Biochemist: The target is the glycine cleavage system H protein of Mesomycoplasma dispar. What is the site like?

Structural biologist: It centres on two strands and their connecting loop, beside an acidic helical stretch. All the structures and binding outcomes we discuss are computed, not measured.

Biochemist: The target sequence is: MQKVANFMIIEQNNEIFTVYLTAELQDDLGTIGFLKFINKKKFEKNEIFAKIEASKTVFSLKTPLKCEVIEFNEAALKNPKILNSHNPEENWLFKAKKIDQIEFDALEDF

The starting binder is an antibody Fv: VH: EVQLQQPGPVLVKPGPSVKISCKASGFISNVIAFHWVKQSHGKSLEWIGLVTPQDREAYYNQQFKGKATLTVDTSSSTAYMDLNSLTSEDSAVYYCTRPNSSGRGTTVWGTGTTVTVSS VL: QIVLTQSPALMAASPGEKVTITCSVSSSTDSSDFHWYQQKSETSPKPWIYGTSNLTSGVPVRFSGSGSGTSYSLTISSMEAEDAATYYCQQTFSYPRTFGGGTKLEIK

Predicted starting complex, target first:
């Protein structure tokens, strides 16, 4: 089940949510050269969780919903350009839990 | 094609400030960022910074922090640059630019504004 | 910040000659983030080559670009009078964005 918010795709598989950039945002950013994740696990709705420097702009990524991060994509810290890929095995931002199902279900379908 | 319109030449005195507009016109998609570039003596090109319409956040080249202030009015698709404390070293051509949304990596350049700071 | 050094600063070429302009970069950059601009007097710079080797729409095929890492070049296979201009390299890999000092190319 995939929803879209804050220029990101949120994919639910059971209780685990995986977050990706939309193809539109990947294109609008251009080549991503620097990525920093904010060093915490619990985020409020619309809280900045990452900062990006890319060829077209600098951009702050904000969580679409309150969540608890299980895992950030550490490979993207070493090679930020993988976030421009279309391969979902490598272009994910983070995996999370504790997202309110009612709030998730109310998001726009992808 | 999207155009970026800037005012014509401006003659200003040392000391005060000047505000230069950059209006996006034509049929456009989202503008992810407006960038500003200074060209001194018709040769040197220096990146000043950018402003993002989504968050209205500005990011500056360190050499221009305190000299330039970048803002955007999203309702009119217009970016602005304020140059303060003008000296003759600020005399230059100033361009606004923006990336194309098509993913090709090209940029759109504004018409340029020549600022002349008189003594 | 990344420094771009263009060479030569000034050159002239006769019609039909091959022209090569170089740009050295102070630290390695991604080739997708390296670009060339053409500027003629009294006008804004025009995107000419993007991502090292991709010609902007309308750029004659006699132009080409190449390079990687810290060394990049723009080549004109056969000089024409309309190619007389100043050429700038630019990197967009890191902030601040930086440009080379320019190469003024004259027709002889």
């Amino acid at each position: 089940m995939q929803k879209v918010a804050n220029f990101m795709i949120i994919e639910q598989n059971n209780e685990i949510f995986t977050v990706y950039l939309t193809a539109e945002l990947q294109d609008d950013l251009g080549t991503i050269g620097f990525l920093k994740f904010i060093n915490k696990k619990k985020f409020e709705k619309n809280e900045i969780f990452a900062k990006i420097e890319a060829s077209k702009t600098v951009f702050s990524l904000k969580t679409p919903l309150k969540c608890e991060v299980i895992e950030f994509n550490e490979a993207a810290l070493k090679n930020p350009k993988i976030l421009n890929s279309h391969n979902p095995e490598e272009n994910w931002l983070f995996k999370a839990k504790k997202i309110d199902q009612i709030e998730f279900d109310a998001l726009e379908d992808f | 094609e999207v155009q970026l319109q800037q005012p014509g030449p401006v003659l200003v005195k040392p000391g005060p400030s000047v505000k230069i507009s950059c209006k996006a016109s034509g049929f456009i998609s989202n503008v992810i960022a407006f960038h500003w570039v200074k060209q001194s003596h018709g040769k040197s090109l220096e990146w000043i910074g950018l402003v993002t319409p989504q968050d209205r956040e500005a990011y500056y080249n360190q050499q221009f922090k305190g000299k330039a202030t970048l803002t955007v009015d999203t309702s009119s698709s217009t970016a602005y640059m304020d140059l303060n404390s003008l000296t003759s070293e600020d005399s230059a051509v100033y361009y606004c630019t923006r990336p194309n949304s098509s993913g090709r990596g090209t940029t759109v350049w504004g018409t340029g504004t020549t600022v002349t700071v008189s003594s | 910040q990344i420094v771009l050094t263009q060479s030569p600063a000034l050159m002239a070429a006769s019609p039909g000659e091959k022209v090569t302009i170089t740009c050295s970069v102070s630290s390695s950059t991604d080739s997708s983030d390296f670009h060339w601009y053409q500027q003629k007097s009294e006008t804004s710079p025009k995107p000419w080559i993007y991502g090292t080797s991709n010609l902007t729409s309308g750029v004659p095929v006699r132009f080409s670009g190449s390079g990687s890492g810290t060394s990049y070049s723009l080549t004109i296979s056969s000089m024409e009078a309309e190619d007389a201009a100043t050429y700038y390299c630019q990197q967009t890999f890191s902030y601040p964005r930086t440009f080379g000092g320019g190469t003024k190319l004259e027709i002889k």

Structural biologist: H: and L: mark its heavy and light chains, each numbered sequentially, and target residues have no prefix. Each mutant is built on and compared with the incumbent, the best design so far.

Biochemist: What does H:A33P do in CDR-H1?

Structural biologist: Predicted binding is essentially unchanged, so the starting design stays. Proline rests against K56 and T57, which alanine only grazes. H:V31 gains contact with F7, L25 and D28 while H:I32 leaves T57 and F59, perhaps an even trade.

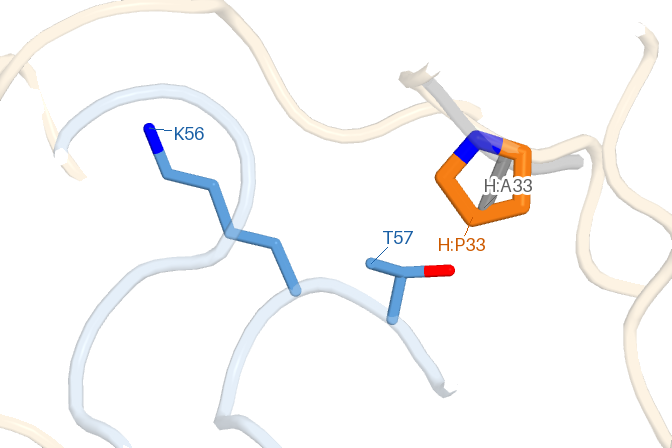
H:A33P beside K56 and T57, with the old side chain gray, the new one orange and target residues blue. Throughout, dashed lines are the polar contacts of just the one model drawn; some don't hold up in repeat predictions, and the text doesn't count them.

Biochemist: And H:T52S/H:E57D/H:G103S?

Structural biologist: That mutant is predicted to impair binding. In CDR-H2, the shorter H:D57 loses a faint contact with S60, and H:S52 brushes T57 and F59 instead of T57 and V58. In CDR-H3, H:S103 skims K56 as glycine does. These marginal changes don't explain the result.

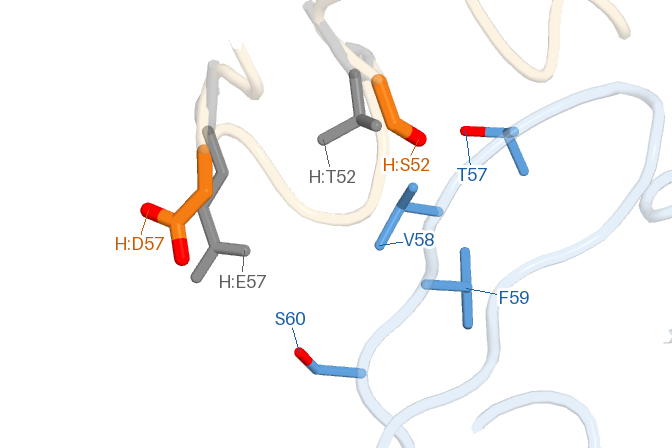
H:T52S/H:E57D with target T57, V58, F59 and S60.

Biochemist: How about H:I32F/H:T52Q?

Structural biologist: The pair is predicted to impair binding. Glutamine adds hydrogen bonds to T57 and the V58 backbone, and H:V31 gains packing. But phenylalanine keeps only D28 of isoleucine's partners, and H:N100 loses its backbone hydrogen bond to K56. Those losses may outweigh the gains.

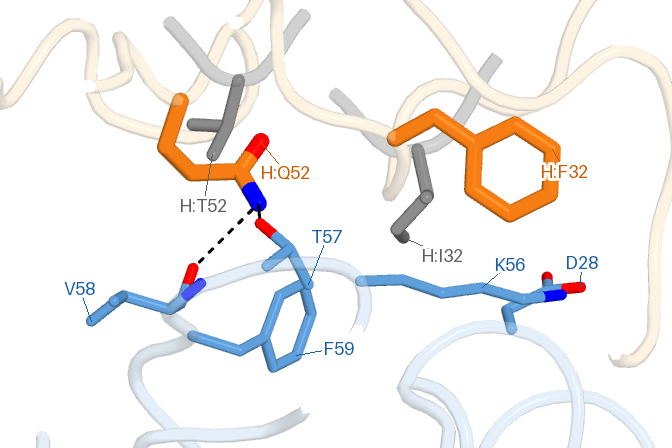
H:I32F/H:T52Q with target D28 and K56 through F59.

Biochemist: What happens with H:N100Y/H:S102N in CDR-H3?

Structural biologist: They are predicted to impair binding. H:Y100 hardly reaches K56, giving up asparagine's backbone hydrogen bond, and H:N102 only grazes D27 and D28. H:Y59 gains a hydrogen bond to E53, apparently too little to compensate.

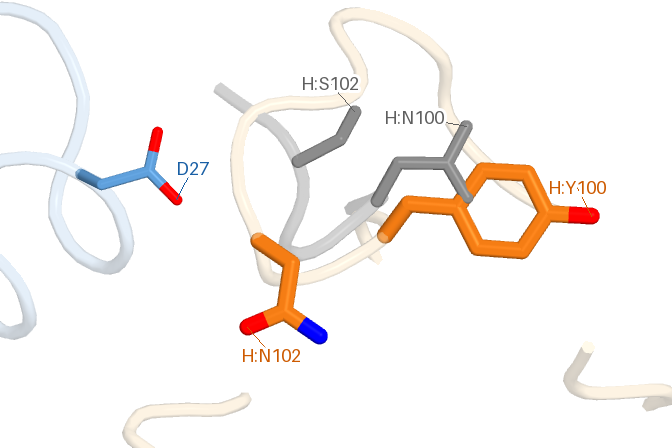
H:N100Y/H:S102N near target D27.

Biochemist: And H:H35R/H:G105N?

Structural biologist: This too is predicted to impair binding. Arginine preserves histidine's hydrogen bond from CDR-H1 to the K56 backbone, and H:N105 in CDR-H3, like glycine, makes no lasting contact. H:N100 again loses its bond to K56, possibly because larger side chains disturb its loop.

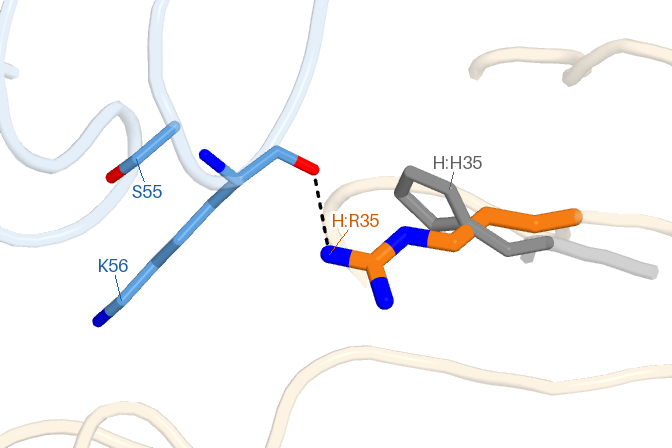
H:H35R beside target S55 and K56.

Biochemist: What about L:R97N in CDR-L3?

Structural biologist: It leaves predicted binding about level and isn't kept. Arginine lies against S55 and hydrogen-bonds to the A54 and S55 backbones, whereas asparagine does neither. New hydrogen bonds from H:Y59 to E53 and L:D33 to S55 may make up the difference.

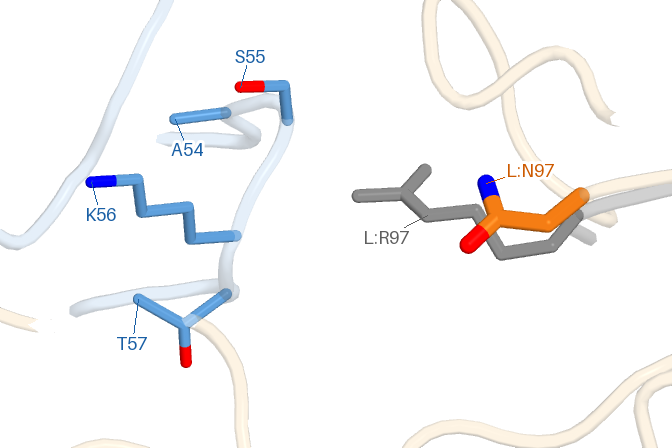
L:R97N with target A54 through T57.

Biochemist: How does H:L50F/H:P99L/H:S101D fare?

Structural biologist: It is predicted to impair binding severely. In the incumbent, H:L50 meets T57, H:P99 meets K56, and H:S101 lies near D27 and D28. The mutant cannot be placed reliably, so crowding at the target loop and repulsion between acids are only guesses.

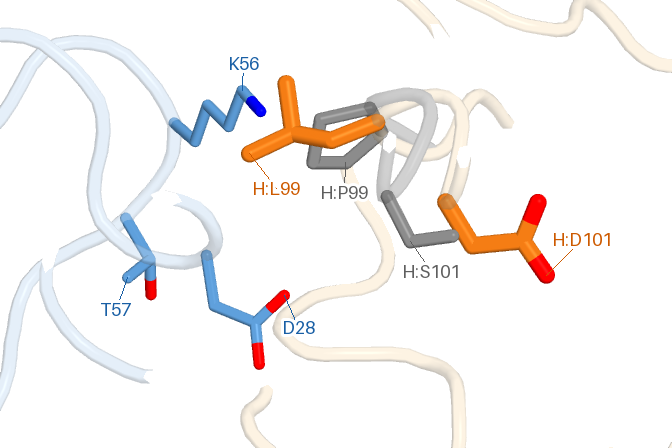
H:P99L/H:S101D laid onto the incumbent's pose, with target D28, K56 and T57.

Biochemist: And replacing two tyrosines, H:Y59N/L:Y95R?

Structural biologist: That is predicted to impair binding greatly. Both tyrosines lean on V58, and L:Y95 also contacts E53 and hydrogen-bonds to the A54 and T57 backbones. Losing the rings plausibly removes that support, though there is no dependable model of the new contacts.

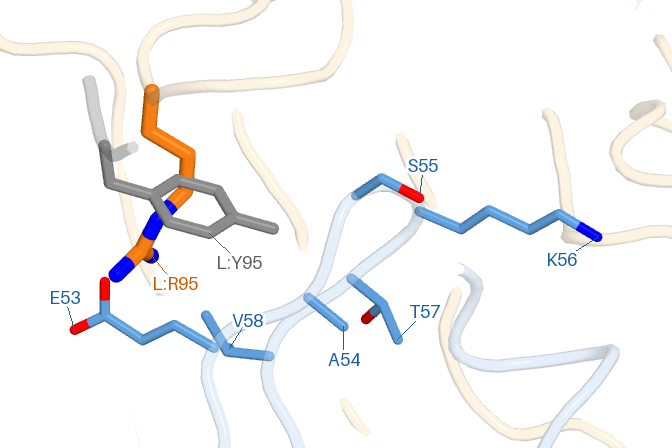
L:Y95R with target E53 through V58.

Biochemist: What of H:S101F/L:Y95F?

Structural biologist: Again, the substitutions are predicted to impair binding sharply, and the binding mode is uncertain. L:F95 lacks tyrosine's hydrogen-bonding hydroxyl, while H:F101 puts a bulky ring where serine skims D27, D28 and K56. Either could be responsible.

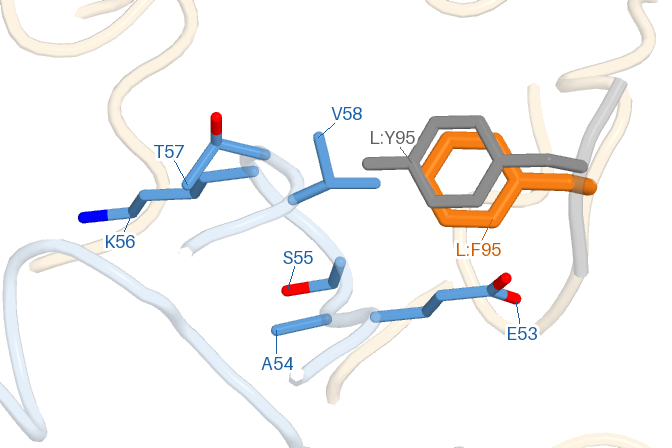
L:Y95F with target E53 through V58.

Biochemist: And H:E57Q/H:S101N?

Structural biologist: These are predicted to impair binding. H:Q57 loses glutamate's light touch on S60, and H:N101 stays near D27 and D28 but leaves K56. Such weak contacts offer no clear explanation.

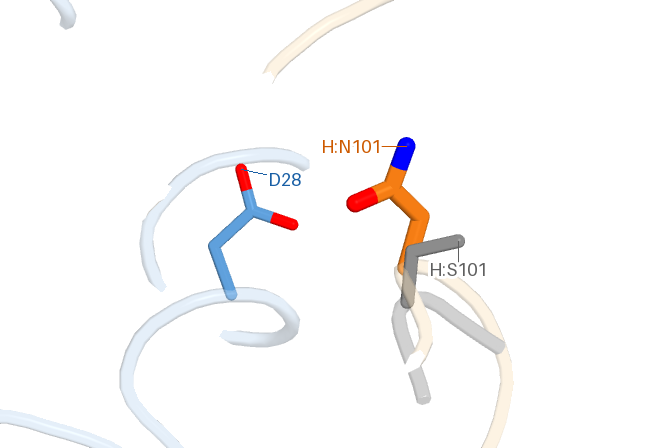
H:S101N beside target D28.

Biochemist: What does H:S102G/H:R104K do?

Structural biologist: It is predicted to improve binding and becomes the incumbent. Where serine only brushes D27, H:G102 hydrogen-bonds to K56 through its backbone. H:K104 grazes K56, whereas arginine has no regular partner, and H:Y59 gains a hydrogen bond to E53. Glycine's flexibility may let CDR-H3 fit around K56, but neither substitution is assessed alone.

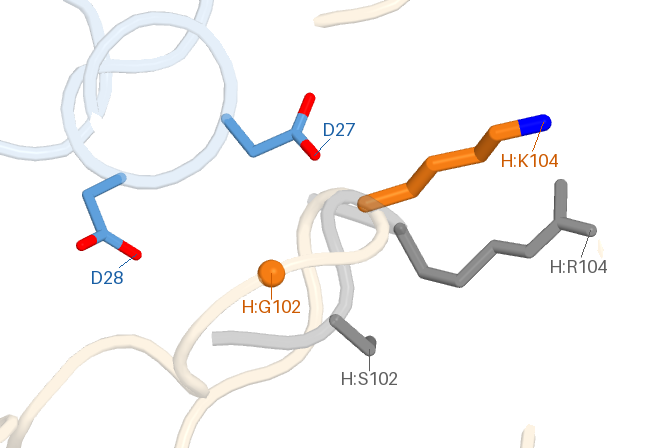
H:S102G/H:R104K near target D27 and D28.

Biochemist: And H:N100T/H:G103K?

Structural biologist: This pair is predicted to improve binding further, and both carry forward. Threonine retains the backbone bond to K56, so that bond doesn't require asparagine. H:K103 turns glycine's glancing contact with D27 into a salt bridge. Complementary charge is a likely reason, though threonine may contribute.

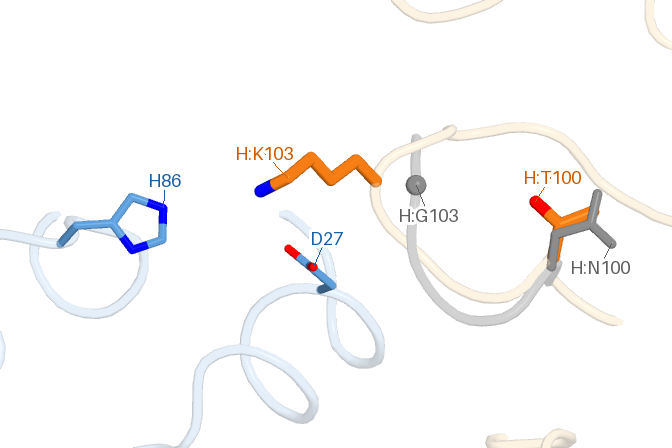
H:N100T/H:G103K with target D27 and H86.

Biochemist: Back in CDR-H1, what about H:A33D?

Structural biologist: Aspartate is predicted to impair binding. Unlike alanine, it hydrogen-bonds to T57 and the V58 backbone. Packing shifts from H:I32 to H:V31, as with proline, and H:L50 leaves T57. Since proline is tolerated, I suspect that burying a charge costs more than the new bonds return.

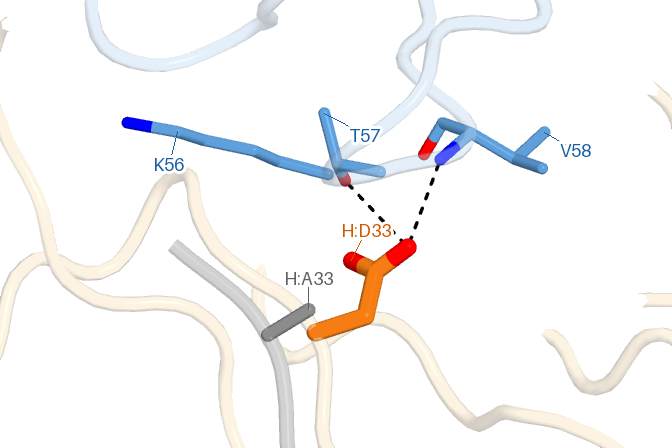
H:A33D beside target K56, T57 and V58.

Biochemist: And H:G102D?

Structural biologist: It is predicted to impair binding, so glycine stays. The backbone bond to K56 survives, but H:Y59 loses its bond to E53. A carboxylate probably sits poorly so close to D27 and D28.

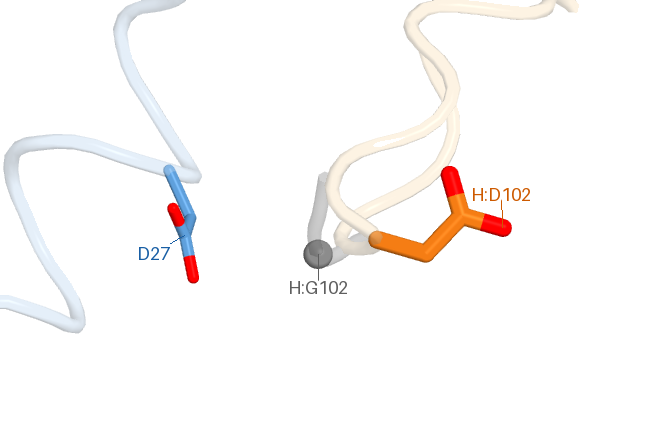
H:G102D near target D27.

Biochemist: How does H:P53L in CDR-H2 fare?

Structural biologist: Leucine is predicted to improve binding and joins the incumbent. Neither it nor proline holds a target contact, so the effect looks indirect. H:S29 gains a hydrogen bond to D28 and H:V31 settles against F7 and L25, while H:I32 leaves T57 and F59, and H:L50 leaves T57. Similar shifts accompany H:A33D, so repacking alone doesn't explain the gain.

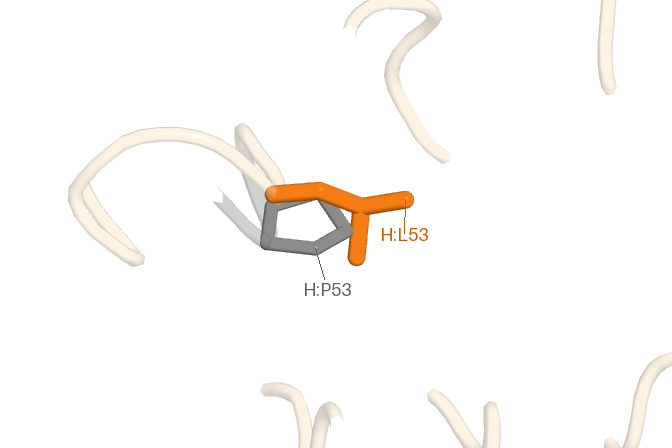
H:P53L, with no target residue close enough to draw.

Biochemist: What about H:D55Q/H:Y59Q in the same loop?

Structural biologist: Together they are predicted to impair binding severely. H:Q55 trades the salt bridge with K62 for contacts with F59 and S60, and H:Q59 only skims V58, where tyrosine packs. The recent H:S29 and H:V31 contacts vanish too. New hydrogen bonds to S60 and S55 apparently cannot replace the lost charge pairing and hydrophobic contact.

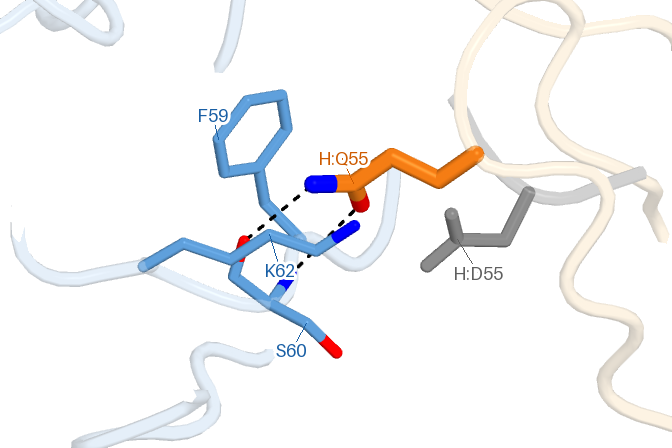
H:D55Q with target F59, S60 and K62.

Biochemist: And H:N30I/H:G105N/L:R97N?

Structural biologist: This mutant is predicted to improve binding and becomes the incumbent. H:I30 in CDR-H1, like asparagine, has no stable contact, H:N105 now grazes K56, and L:N97 gives up arginine's bonds to A54 and S55. Elsewhere, H:V31 reaches L29, and H:L50 and H:T52 meet V58, while L:Y95 loses packing with V58 and L:D33 with T31. Closer heavy-chain packing may be the reason, but no single substitution earns the credit. On the starting design, L:R97N is neutral and H:G105N belongs to an unfavorable pair.

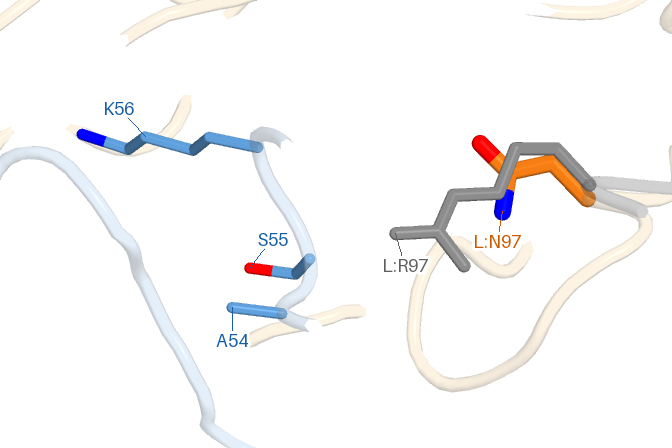
L:R97N beside target A54, S55 and K56.

Biochemist: Which design is best overall?

Structural biologist: That incumbent, which carries H:N30I/H:P53L/H:N100T/H:S102G/H:G103K/H:R104K/H:G105N/L:R97N. Together these substitutions are predicted to improve binding greatly over the start, and the interface is modelled with confidence.

Its sequence is: VH: EVQLQQPGPVLVKPGPSVKISCKASGFISIVIAFHWVKQSHGKSLEWIGLVTLQDREAYYNQQFKGKATLTVDTSSSTAYMDLNSLTSEDSAVYYCTRPTSGKKNTTVWGTGTTVTVSS VL: QIVLTQSPALMAASPGEKVTITCSVSSSTDSSDFHWYQQKSETSPKPWIYGTSNLTSGVPVRFSGSGSGTSYSLTISSMEAEDAATYYCQQTFSYPNTFGGGTKLEIK

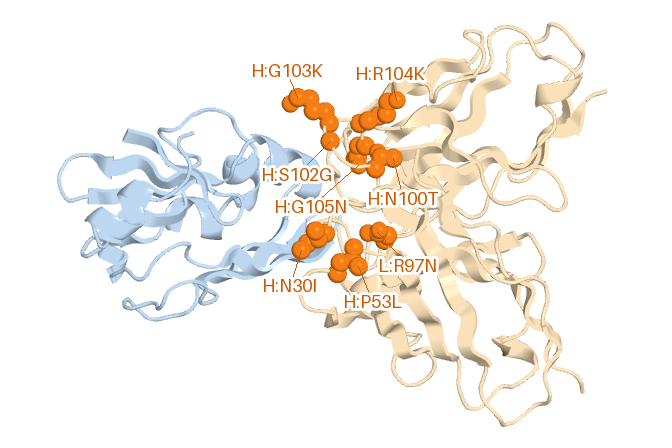
The whole final complex, with the target pale blue, the binder pale orange and side chains that differ from the start as orange spheres.

Biochemist: So what does this target want from a binder?

Structural biologist: The predictions favor a close fit around K56, using the backbones of H:A33, H:T100 and H:G102 and the side chains of H:H35 and H:P99. The tyrosine L:Y95 hydrogen-bonds to the neighboring target backbone. They also favor hydrophobic cover, with H:V31 against F7, L25, L29 and F59, and H:L50, H:T52 and the aromatic H:Y59 around V58.

Around that core, the favored design matches charges: H:K103 with D27, H:D55 with K62, H:E57 with K51 and L:D30 with K81. The small, polar H:S29 and H:S101 hydrogen-bond to D28.

The predictions disfavor aspartate in place of H:A33 or H:G102. Enlarging H:S101 or replacing H:D55, H:Y59 or L:Y95 also looks risky, though that evidence comes only from combined substitutions. Extra hydrogen bonds don't guarantee better predicted binding, and positions that make no contact, such as H:L53, deserve attention too.